Researcher: The target is a bacterial RimJ/RimL family N-acetyltransferase: MKTHSHEIITESCRLYLRKLTLDDIPNLLKIFADPIAMQYYPNTLNMEETQAWIERVLNNYRLHNAGLWACHLKATDEFVGQCGLHFQKNIDGRDEVEVGYLFVRQFWHQGLATEAAKATMDYAREKLGFRRLISLIRPENLPSRRVAERNGMVPEKEIEFKGYKHIVYVSEIP

The starting binder is a nanobody: QVQLVESGGGLVQVGGSLRLSCVVSGSISGIIVMGWYRQAPGKRREMVADILDEDFKPYAGSVKGRFTISRDNAKKTSYLQMNNVKPEDTGVYYCRLNSGRDYWGQGTQVTVSS

Backbone model:
């Protein structure tokens, strides 16, 4: 249960995005403890690992004034996923701002990840001034690739990242 | 009201060094990103380097290891140190600043000659 008002970072037609807090551990465990939702990641995450994840995100807010955000349906106020920015260092020799998205399996196949990623990309460009954005997506992760492609990202190259082959999808304005 | 003024451009020999400066004048708060972009004749403008903070400084792959971006928040100034320059570094270099909207400088010419 939320106990106070949340600052809205950005929104879409159906979603609003807000900063994560440690109160989001149960929310994120709906994704991180689900082996189907985590099938393209090395492992599921337990409660301690989920807390560590949130703490890294909170540190990104402090350092970069941005990071990963909680996504909620406006209509029901339900937590549906996580979408936002990773600050990735040394991706094939270049520091990159990455758009990442992971949604609760119950809410898949409704276009919500595409919608959230678009809102995130627009916010990153218009409010934060990032003109180049990437997504790192395993080749076999077809649903995530479709989200990137629907948002106008194009594959640039393949790299090894955290022990797995990934496609670097890119959106860049001159 | 807000103006970005680049300086330090000019002619430089292949393998040489050059330092560009960009000074922000006017009243501005909440500077998020400062950066440098360049445009060669007949090509699109491309990012050279951005600086969000000391821990996050994206560089174009073609300049990584040769160019260094820095900023002095007290002076509202960014710098681009260009070392070991190559002919493909020739172009007009534009300072950029974002504080919730983009501001661009007028550009300064850098010409690398052999």
């Amino acid at each position: 249960m939320k106990t106070h008002s949340h600052e809205i970072i950005t929104e879409s037609c159906r979603l609003y995005l807000r900063k994560l807090t440690l109160d989001d551990i149960p929310n994120l465990l709906k994704i991180f403890a689900d082996p189907i939702a985590m099938q393209y990641y090395p492992n599921t995450l337990n409660m301690e690992e989920t807390q560590a994840w949130i703490e890294r995100v909170l540190n990104n807010y402090r350092l970069h004034n941005a990071g990963l955000w909680a996504c909620h349906l406006k209509a029901t106020d339900e937590f549906v996923g996580q979408c936002g920015l990773h600050f990735q260092k040394n991706i094939d020799g270049r520091d990159e701002v990455e758009v990442g998205y992971l949604f609760v399996r119950q809410f898949w196949h409704q276009g919500l990840a595409t919608e959230a990623a678009k809102a995130t990309m627009d916010y990153a460009r218009e409010k934060l001034g990032f003109r180049r954005l990437i997504s790192l997506i395993r080749p076999e992760n077809l649903p995530s690739r479709r989200v990137a492609e629907r948002n106008g990202m194009v594959p640039e190259k393949e790299i090894e990242f955290k022990g797995y082959k990934h496609i670097v999808y890119v959106s860049e304005i001159p | 009201q807000v103006q970005l003024v680049e300086s330090g451009g000019g002619l430089v020999q292949v393998g040489g060094s050059l330092r560009l400066s960009c000074v922000v004048s006017g009243s501005i708060s909440g500077i998020i990103v400062m950066g440098w972009y360049r445009q060669a004749p007949g090509k699109r403008r491309e990012m050279v380097a951005d600086i969000l903070d000391e821990d996050f400084k994206p560089y174009a792959g073609s300049v990584k290891g040769r160019f260094t971006i820095s900023r002095d928040n007290a002076k509202k100034t960014s710098y681009l140190q260009m070392n070991n320059v190559k002919p493909e570094d020739t172009g007009v270099y534009y300072c950029r600043l974002n504080s919730g909207r983009d501001y661009w400088g007028q550009g300064t010419q850098v010409t690398v000659s052999s």

Numbering each chain sequentially, without an antibody scheme, how does the design sit?

Modeller: All structures and binding effects here are computed rather than measured, and may be mistaken. In CDR2, D53 hydrogen-bonds to target H64, and F56 rests against target H64, F87 and D95 to V97. CDR1 meets target L128 and F130, while CDR3 and the framework gather around target G129 and R131.

Researcher: The first trial combines D53G and P58I in CDR2, where D53 bonds to target H64 and P58 rests on target D95. Is this predicted to sacrifice binding strength?

Modeller: Yes, predicted strength falls, and no reliable pose emerges. Glycine removes a hydrogen-bonding group and isoleucine removes proline's backbone constraint, so either could be responsible. The starting design remains the incumbent, the best so far.

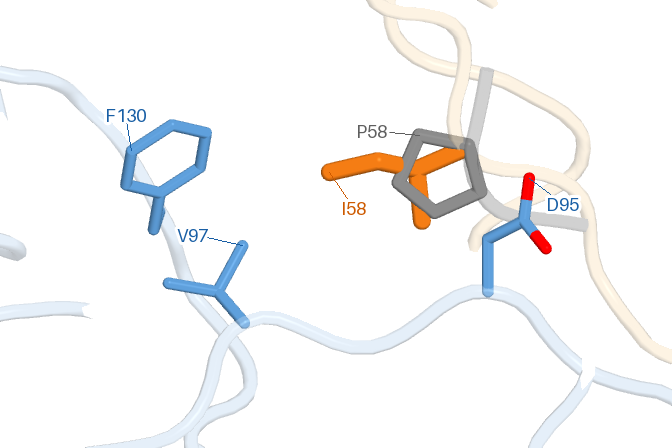
P58I beside target D95, V97 and F130, with the old side chain gray, the new one orange and target residues blue. Here and below, any dashes link polar atoms that lie close in one sampled model; the text counts only contacts that most of the models share.

Researcher: Would P58A alone, changing that proline against target D95, hurt the binder's grip?

Modeller: Yes, it is expected to weaken binding. The variant has no dependable placement. Proline may brace this end of CDR2 in a way alanine cannot.

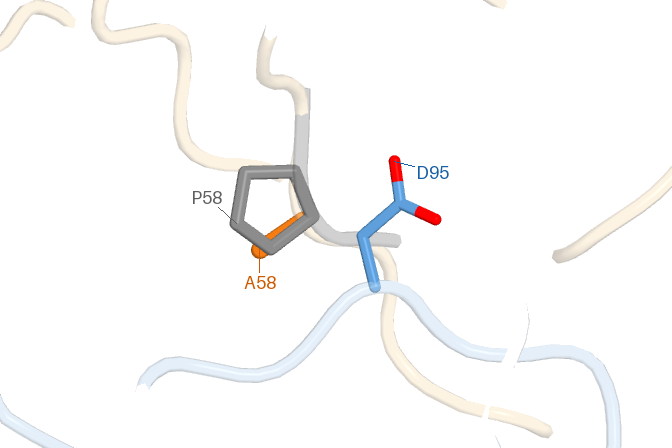
P58A beside target D95.

Researcher: G100 in CDR3 only grazes target E126 and K127. Does G100I tighten or loosen the modelled complex?

Modeller: It loosens it, leaving the pose uncertain. A branched side chain may not fit, or the loop may need glycine's backbone freedom.

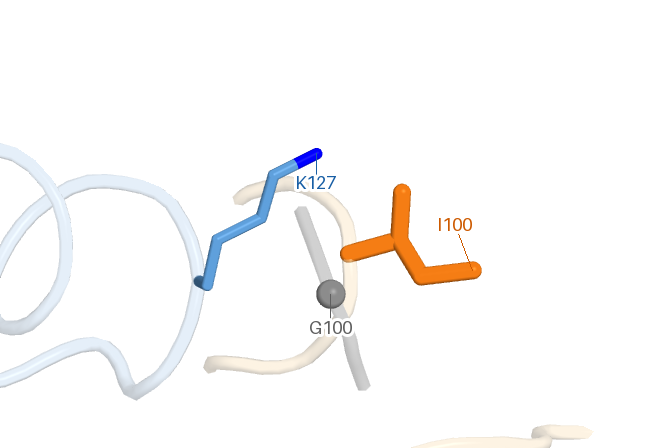
G100I near target K127, overlaid on the earlier design's pose.

Researcher: Take K57T with N98K. In CDR2, K57 brushes target D95, and in CDR3, N98 lies against target G129. What is the predicted consequence for binding?

Modeller: Decline. No convincing pose appears. A long, positive lysine may sit badly near target K127 and R131, but the two replacements cannot be separated.

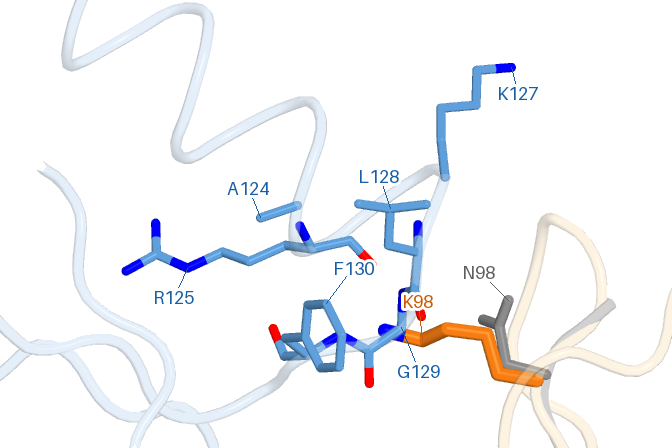
N98K near target K127, L128, G129 and F130, overlaid on the earlier design's pose.

Researcher: D55 in CDR2 makes a backbone hydrogen bond with target K89. Is the computed effect of D55T on affinity positive, negative or null?

Modeller: Positive, and this becomes the incumbent. T55 keeps that bond, while binder Y59 loses its backbone bond to target R94. The contacts don't explain the gain, though a small, neutral, polar side chain may suit the loop better.

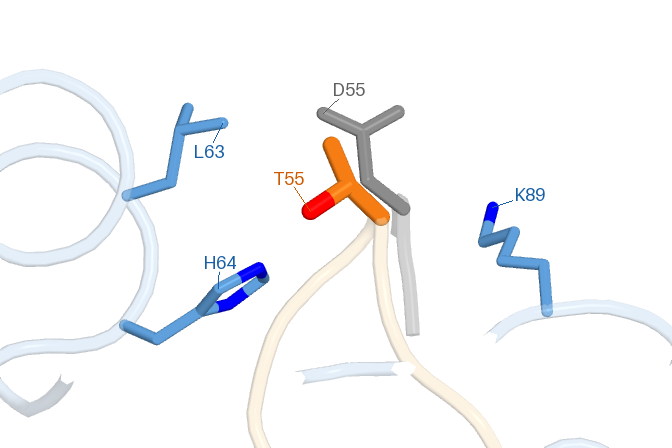
D55T with target L63, H64 and K89.

Researcher: In what direction, if any, would D53K move binding? It replaces the aspartate bonded to target H64.

Modeller: Sharply downward in the prediction, with no trustworthy pose. Aspartate can accept a hydrogen bond from histidine, whereas the longer, positive lysine is a donor and probably cannot stand in.

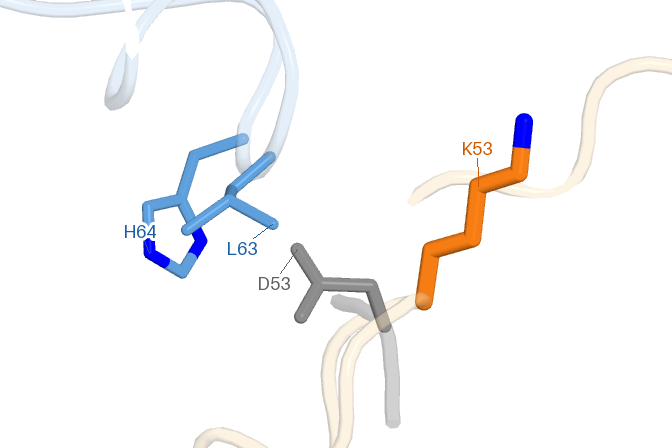
D53K beside target L63 and H64.

Researcher: Does D53G by itself, removing the side chain that bonds to target H64, sacrifice binding strength?

Modeller: Yes, predicted strength drops greatly, and the binder finds no clear position. Glycine adds neither bulk nor positive charge, which suggests that the aspartate itself is needed.

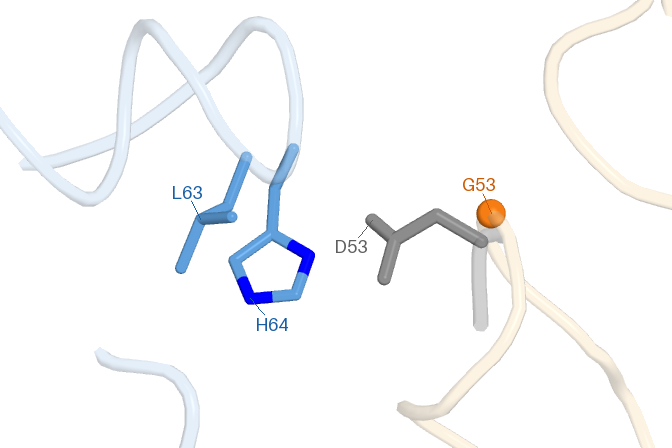
D53G beside target L63 and H64.

Researcher: Would G100W hurt the grip? That is the CDR3 glycine skimming target E126 and K127.

Modeller: Yes, it is expected to weaken binding severely. The pose is unresolved. With isoleucine also unfavorable, the likely lesson is that a light contact does not guarantee room for a large hydrophobic group.

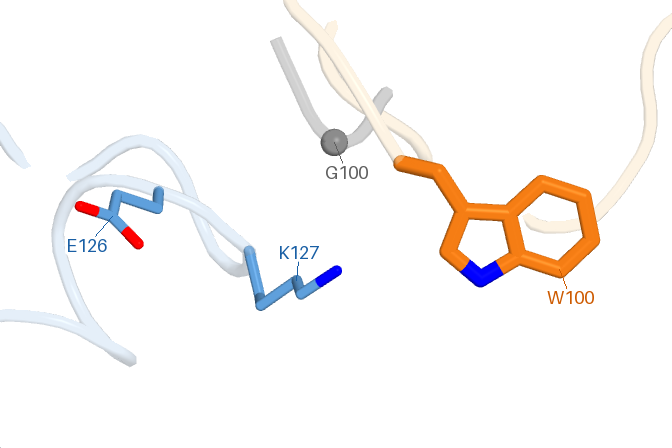
G100W near target E126 and K127.

Researcher: This trial pairs V33P with D53E. V33 in CDR1 presses against target F130, and D53 bonds to target H64. Does the modelled complex tighten or loosen?

Modeller: It loosens greatly and has no credible pose. Proline could distort the backbone, and glutamate, despite keeping the charge, could overreach the histidine. Neither can be blamed individually.

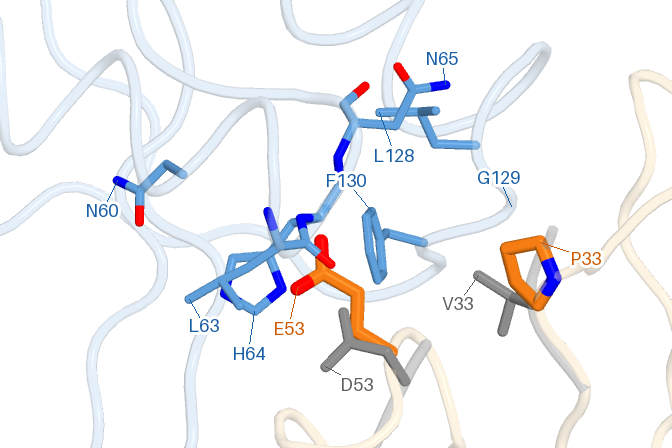
V33P and D53E near target L63, H64, L128 and F130, overlaid on the earlier design's pose.

Researcher: In the incumbent, L52 of CDR2 contacts target H64, F87 and F130. What verdict describes the predicted consequence of L52I?

Modeller: Improvement. It joins D55T in the incumbent. Of those contacts, I52 keeps only F130, while binder F56 gains contact with target Q88. Isoleucine is still hydrophobic but branches closer to the backbone, which may let the neighboring loop settle better.

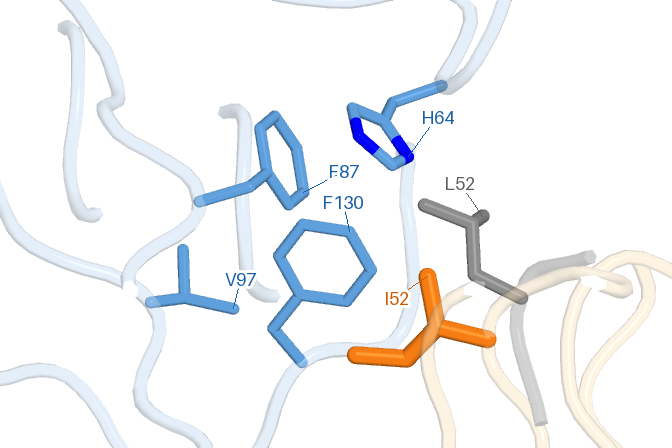
L52I among target H64, F87, V97 and F130.

Researcher: Consider V33S with Y59M. V33 sits against target F130, and Y59 in CDR2 now just brushes target R94. Is the computed effect on affinity positive, negative or null?

Modeller: Strongly negative, without a reliable pose. Small, polar serine is probably a poor partner for a phenylalanine ring, although losing the tyrosine may contribute too.

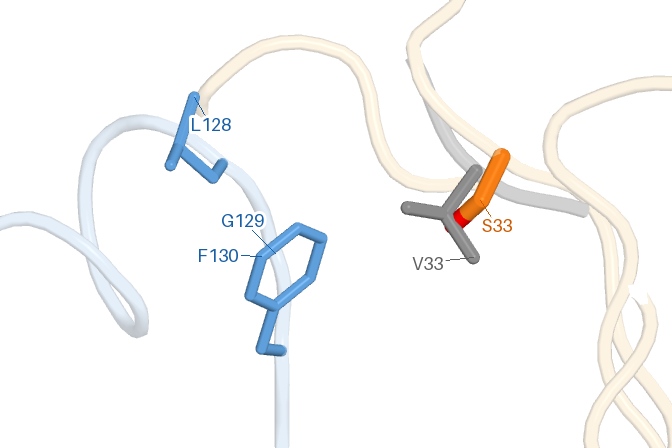
V33S near target L128, G129 and F130, overlaid on the earlier design's pose.

Researcher: D53 both bonds to and rests on target H64, and T55 has its backbone bond with target K89. Which way, if any, would D53G with T55D move binding?

Modeller: Steeply downward, as modelled. G53 merely grazes target L63, and D55 has only slight contact with target K89. Both hydrogen bonds are gone, so an aspartate two positions along apparently cannot substitute for D53.

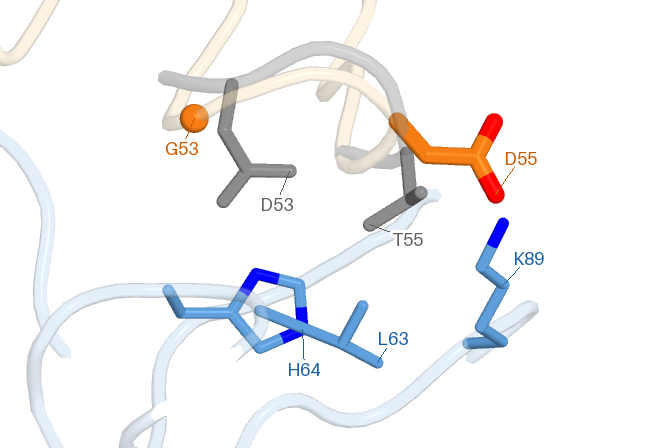
D53G and T55D with target L63, H64 and K89.

Researcher: Now D53G comes alone, with I52 and T55 in place. Does changing that partner of target H64 sacrifice strength here?

Modeller: Yes, a great deal of predicted strength is lost, and the placement is uncertain. Isoleucine next door does not seem to reduce the dependence on D53.

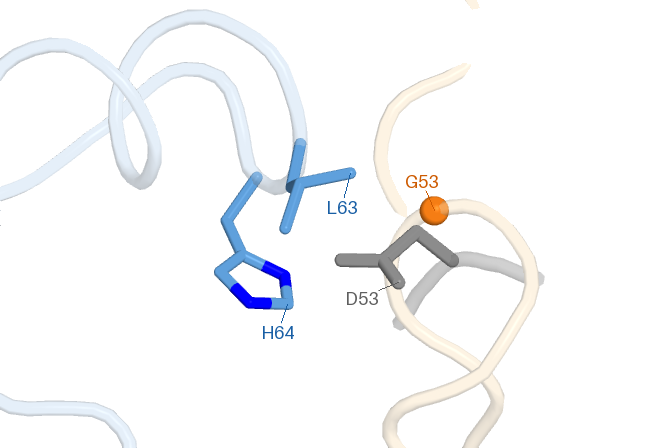
D53G near target L63 and H64.

Researcher: Would I32R with R101T hurt the grip? I32 in CDR1 leans on target L128, while R101 in CDR3 has no lasting contact with the target.

Modeller: No, the pair is expected to improve it, and both enter the incumbent. R32 hydrogen-bonds to the backbone of target K127, and T101 makes no steady contact either. Arginine is well suited to reaching an exposed carbonyl near a helix end. That is a plausible explanation, but this trial cannot divide the credit.

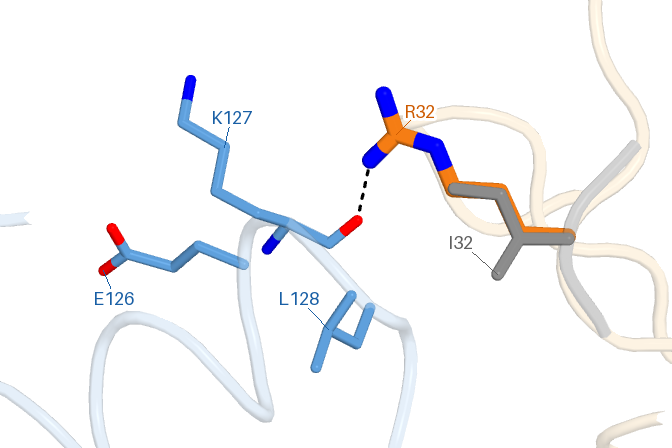
I32R beside target E126, K127 and L128.

Researcher: R96 in CDR3 bonds to the backbone of target G129 and lies against target R131, despite their like charges. Does R96E tighten or loosen the modelled complex?

Modeller: It loosens it drastically, and no convincing pose remains. Glutamate might attract target R131, but it cannot donate a hydrogen bond to a backbone carbonyl, and it puts another negative charge near binder D102. The arginine's bond and packing seem to outweigh its repulsion.

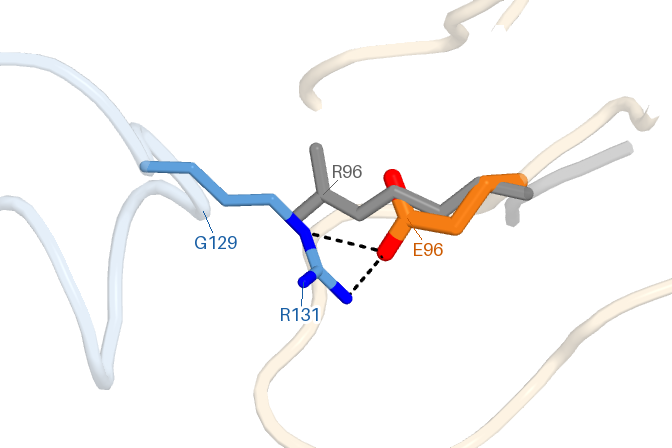
R96E with target G129 and R131.

Researcher: T55I changes the CDR2 threonine that has the backbone bond with target K89. What is the predicted consequence?

Modeller: Decline, and a large one. I55 loses that bond and lies against target L63 and H64. Binder R32 switches its backbone partner from target K127 to H64, and binder V33 leaves target G129. Binder K64 gives up a salt bridge with target D95 and touches target G93, while binder F56 gains target V97. Swapping threonine's hydroxyl for a hydrophobic group seems to draw the binder into a less favorable arrangement.

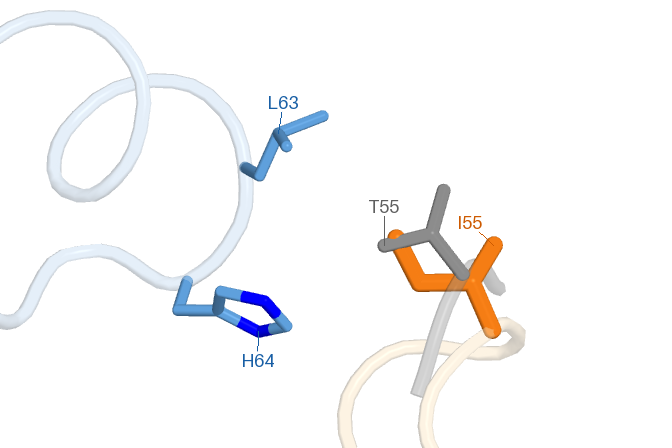
T55I beside target L63 and H64.

Researcher: R32 in CDR1 bonds to the backbone of target K127. Is the computed effect of R32A positive, negative or null?

Modeller: Negative. A32 has no steady contact with the target, presumably because alanine has neither the reach nor the side-chain donors. This supports a contribution from R32, without settling whether R101T also helps.

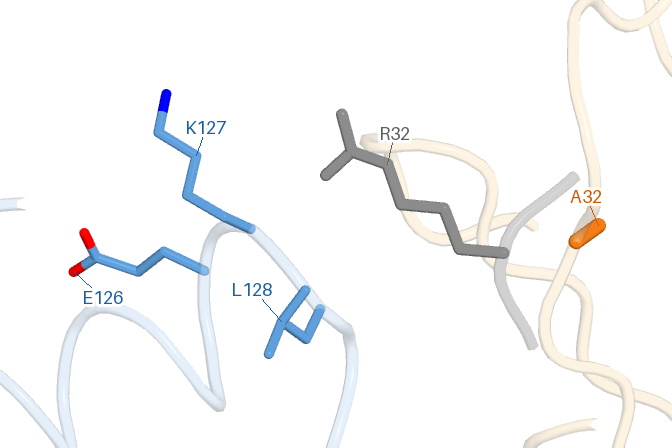
R32A near target E126, K127 and L128.

Researcher: I52 rests on target F130, and D53 bonds to and lies against target H64. In what direction, if any, would I52L with D53A move binding?

Modeller: Far downward, by prediction. L52 still meets target F130, but A53 only skims target L63 and H64, and binder R44 loses contact with target P174. The missing histidine bond is a likely cause, though the return to leucine may add to the loss.

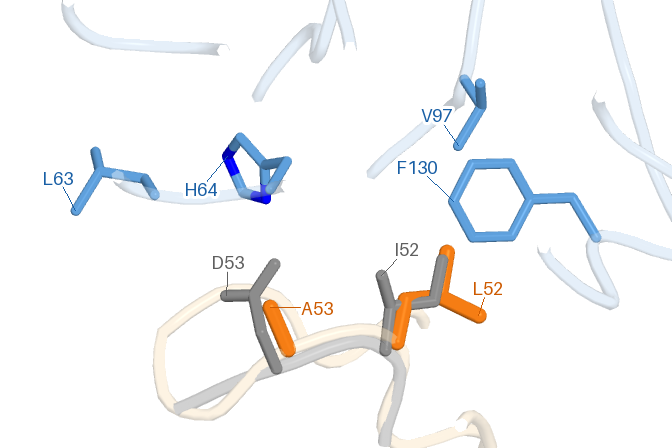
I52L and D53A among target L63, H64, V97 and F130.

Researcher: Which design comes out best overall?

Modeller: The incumbent carrying I32R, L52I, D55T and R101T. It is predicted to bind far better than the start, with moderate confidence in its interface. Its sequence is: QVQLVESGGGLVQVGGSLRLSCVVSGSISGIRVMGWYRQAPGKRREMVADIIDETFKPYAGSVKGRFTISRDNAKKTSYLQMNNVKPEDTGVYYCRLNSGTDYWGQGTQVTVSS

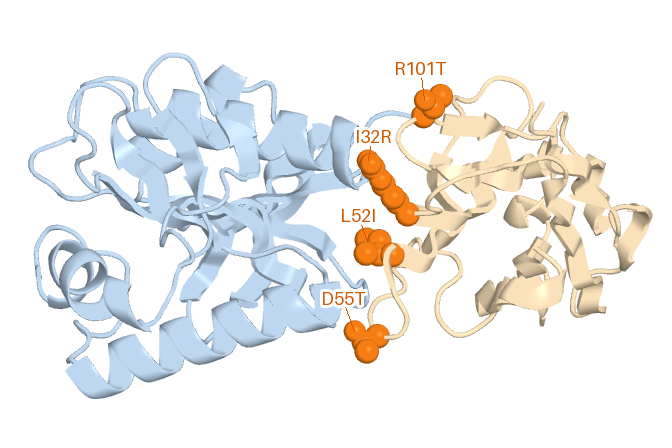
The final complex, with the target pale blue, the binder pale orange and side chains that differ from the start as orange spheres.

Researcher: What does this target want from a binder?

Modeller: The predictions favor a short acidic side chain at binder position 53, bonded to target H64. They also favor arginines at 32 and 96, reaching the backbone of target K127 and G129. Around target F130 they favor branched hydrophobic residues, I52 and V33, although V33 changes only in paired trials. At 55, threonine does better than aspartate or isoleucine, and P58 and G100 seem worth keeping for loop shape or fit.

The modelled interface also rests on binder contacts that no trial tests directly. Aromatic F56 spreads over target H64, F87 to K89, D95 and E96. K64 forms a salt bridge with target D95, and D102 forms one with target R131, which Y37 and W104 flank.

The predictions argue against removing D53, adding bulk at 100, making 55 hydrophobic, or reversing the charge at 96 just because a target arginine is close.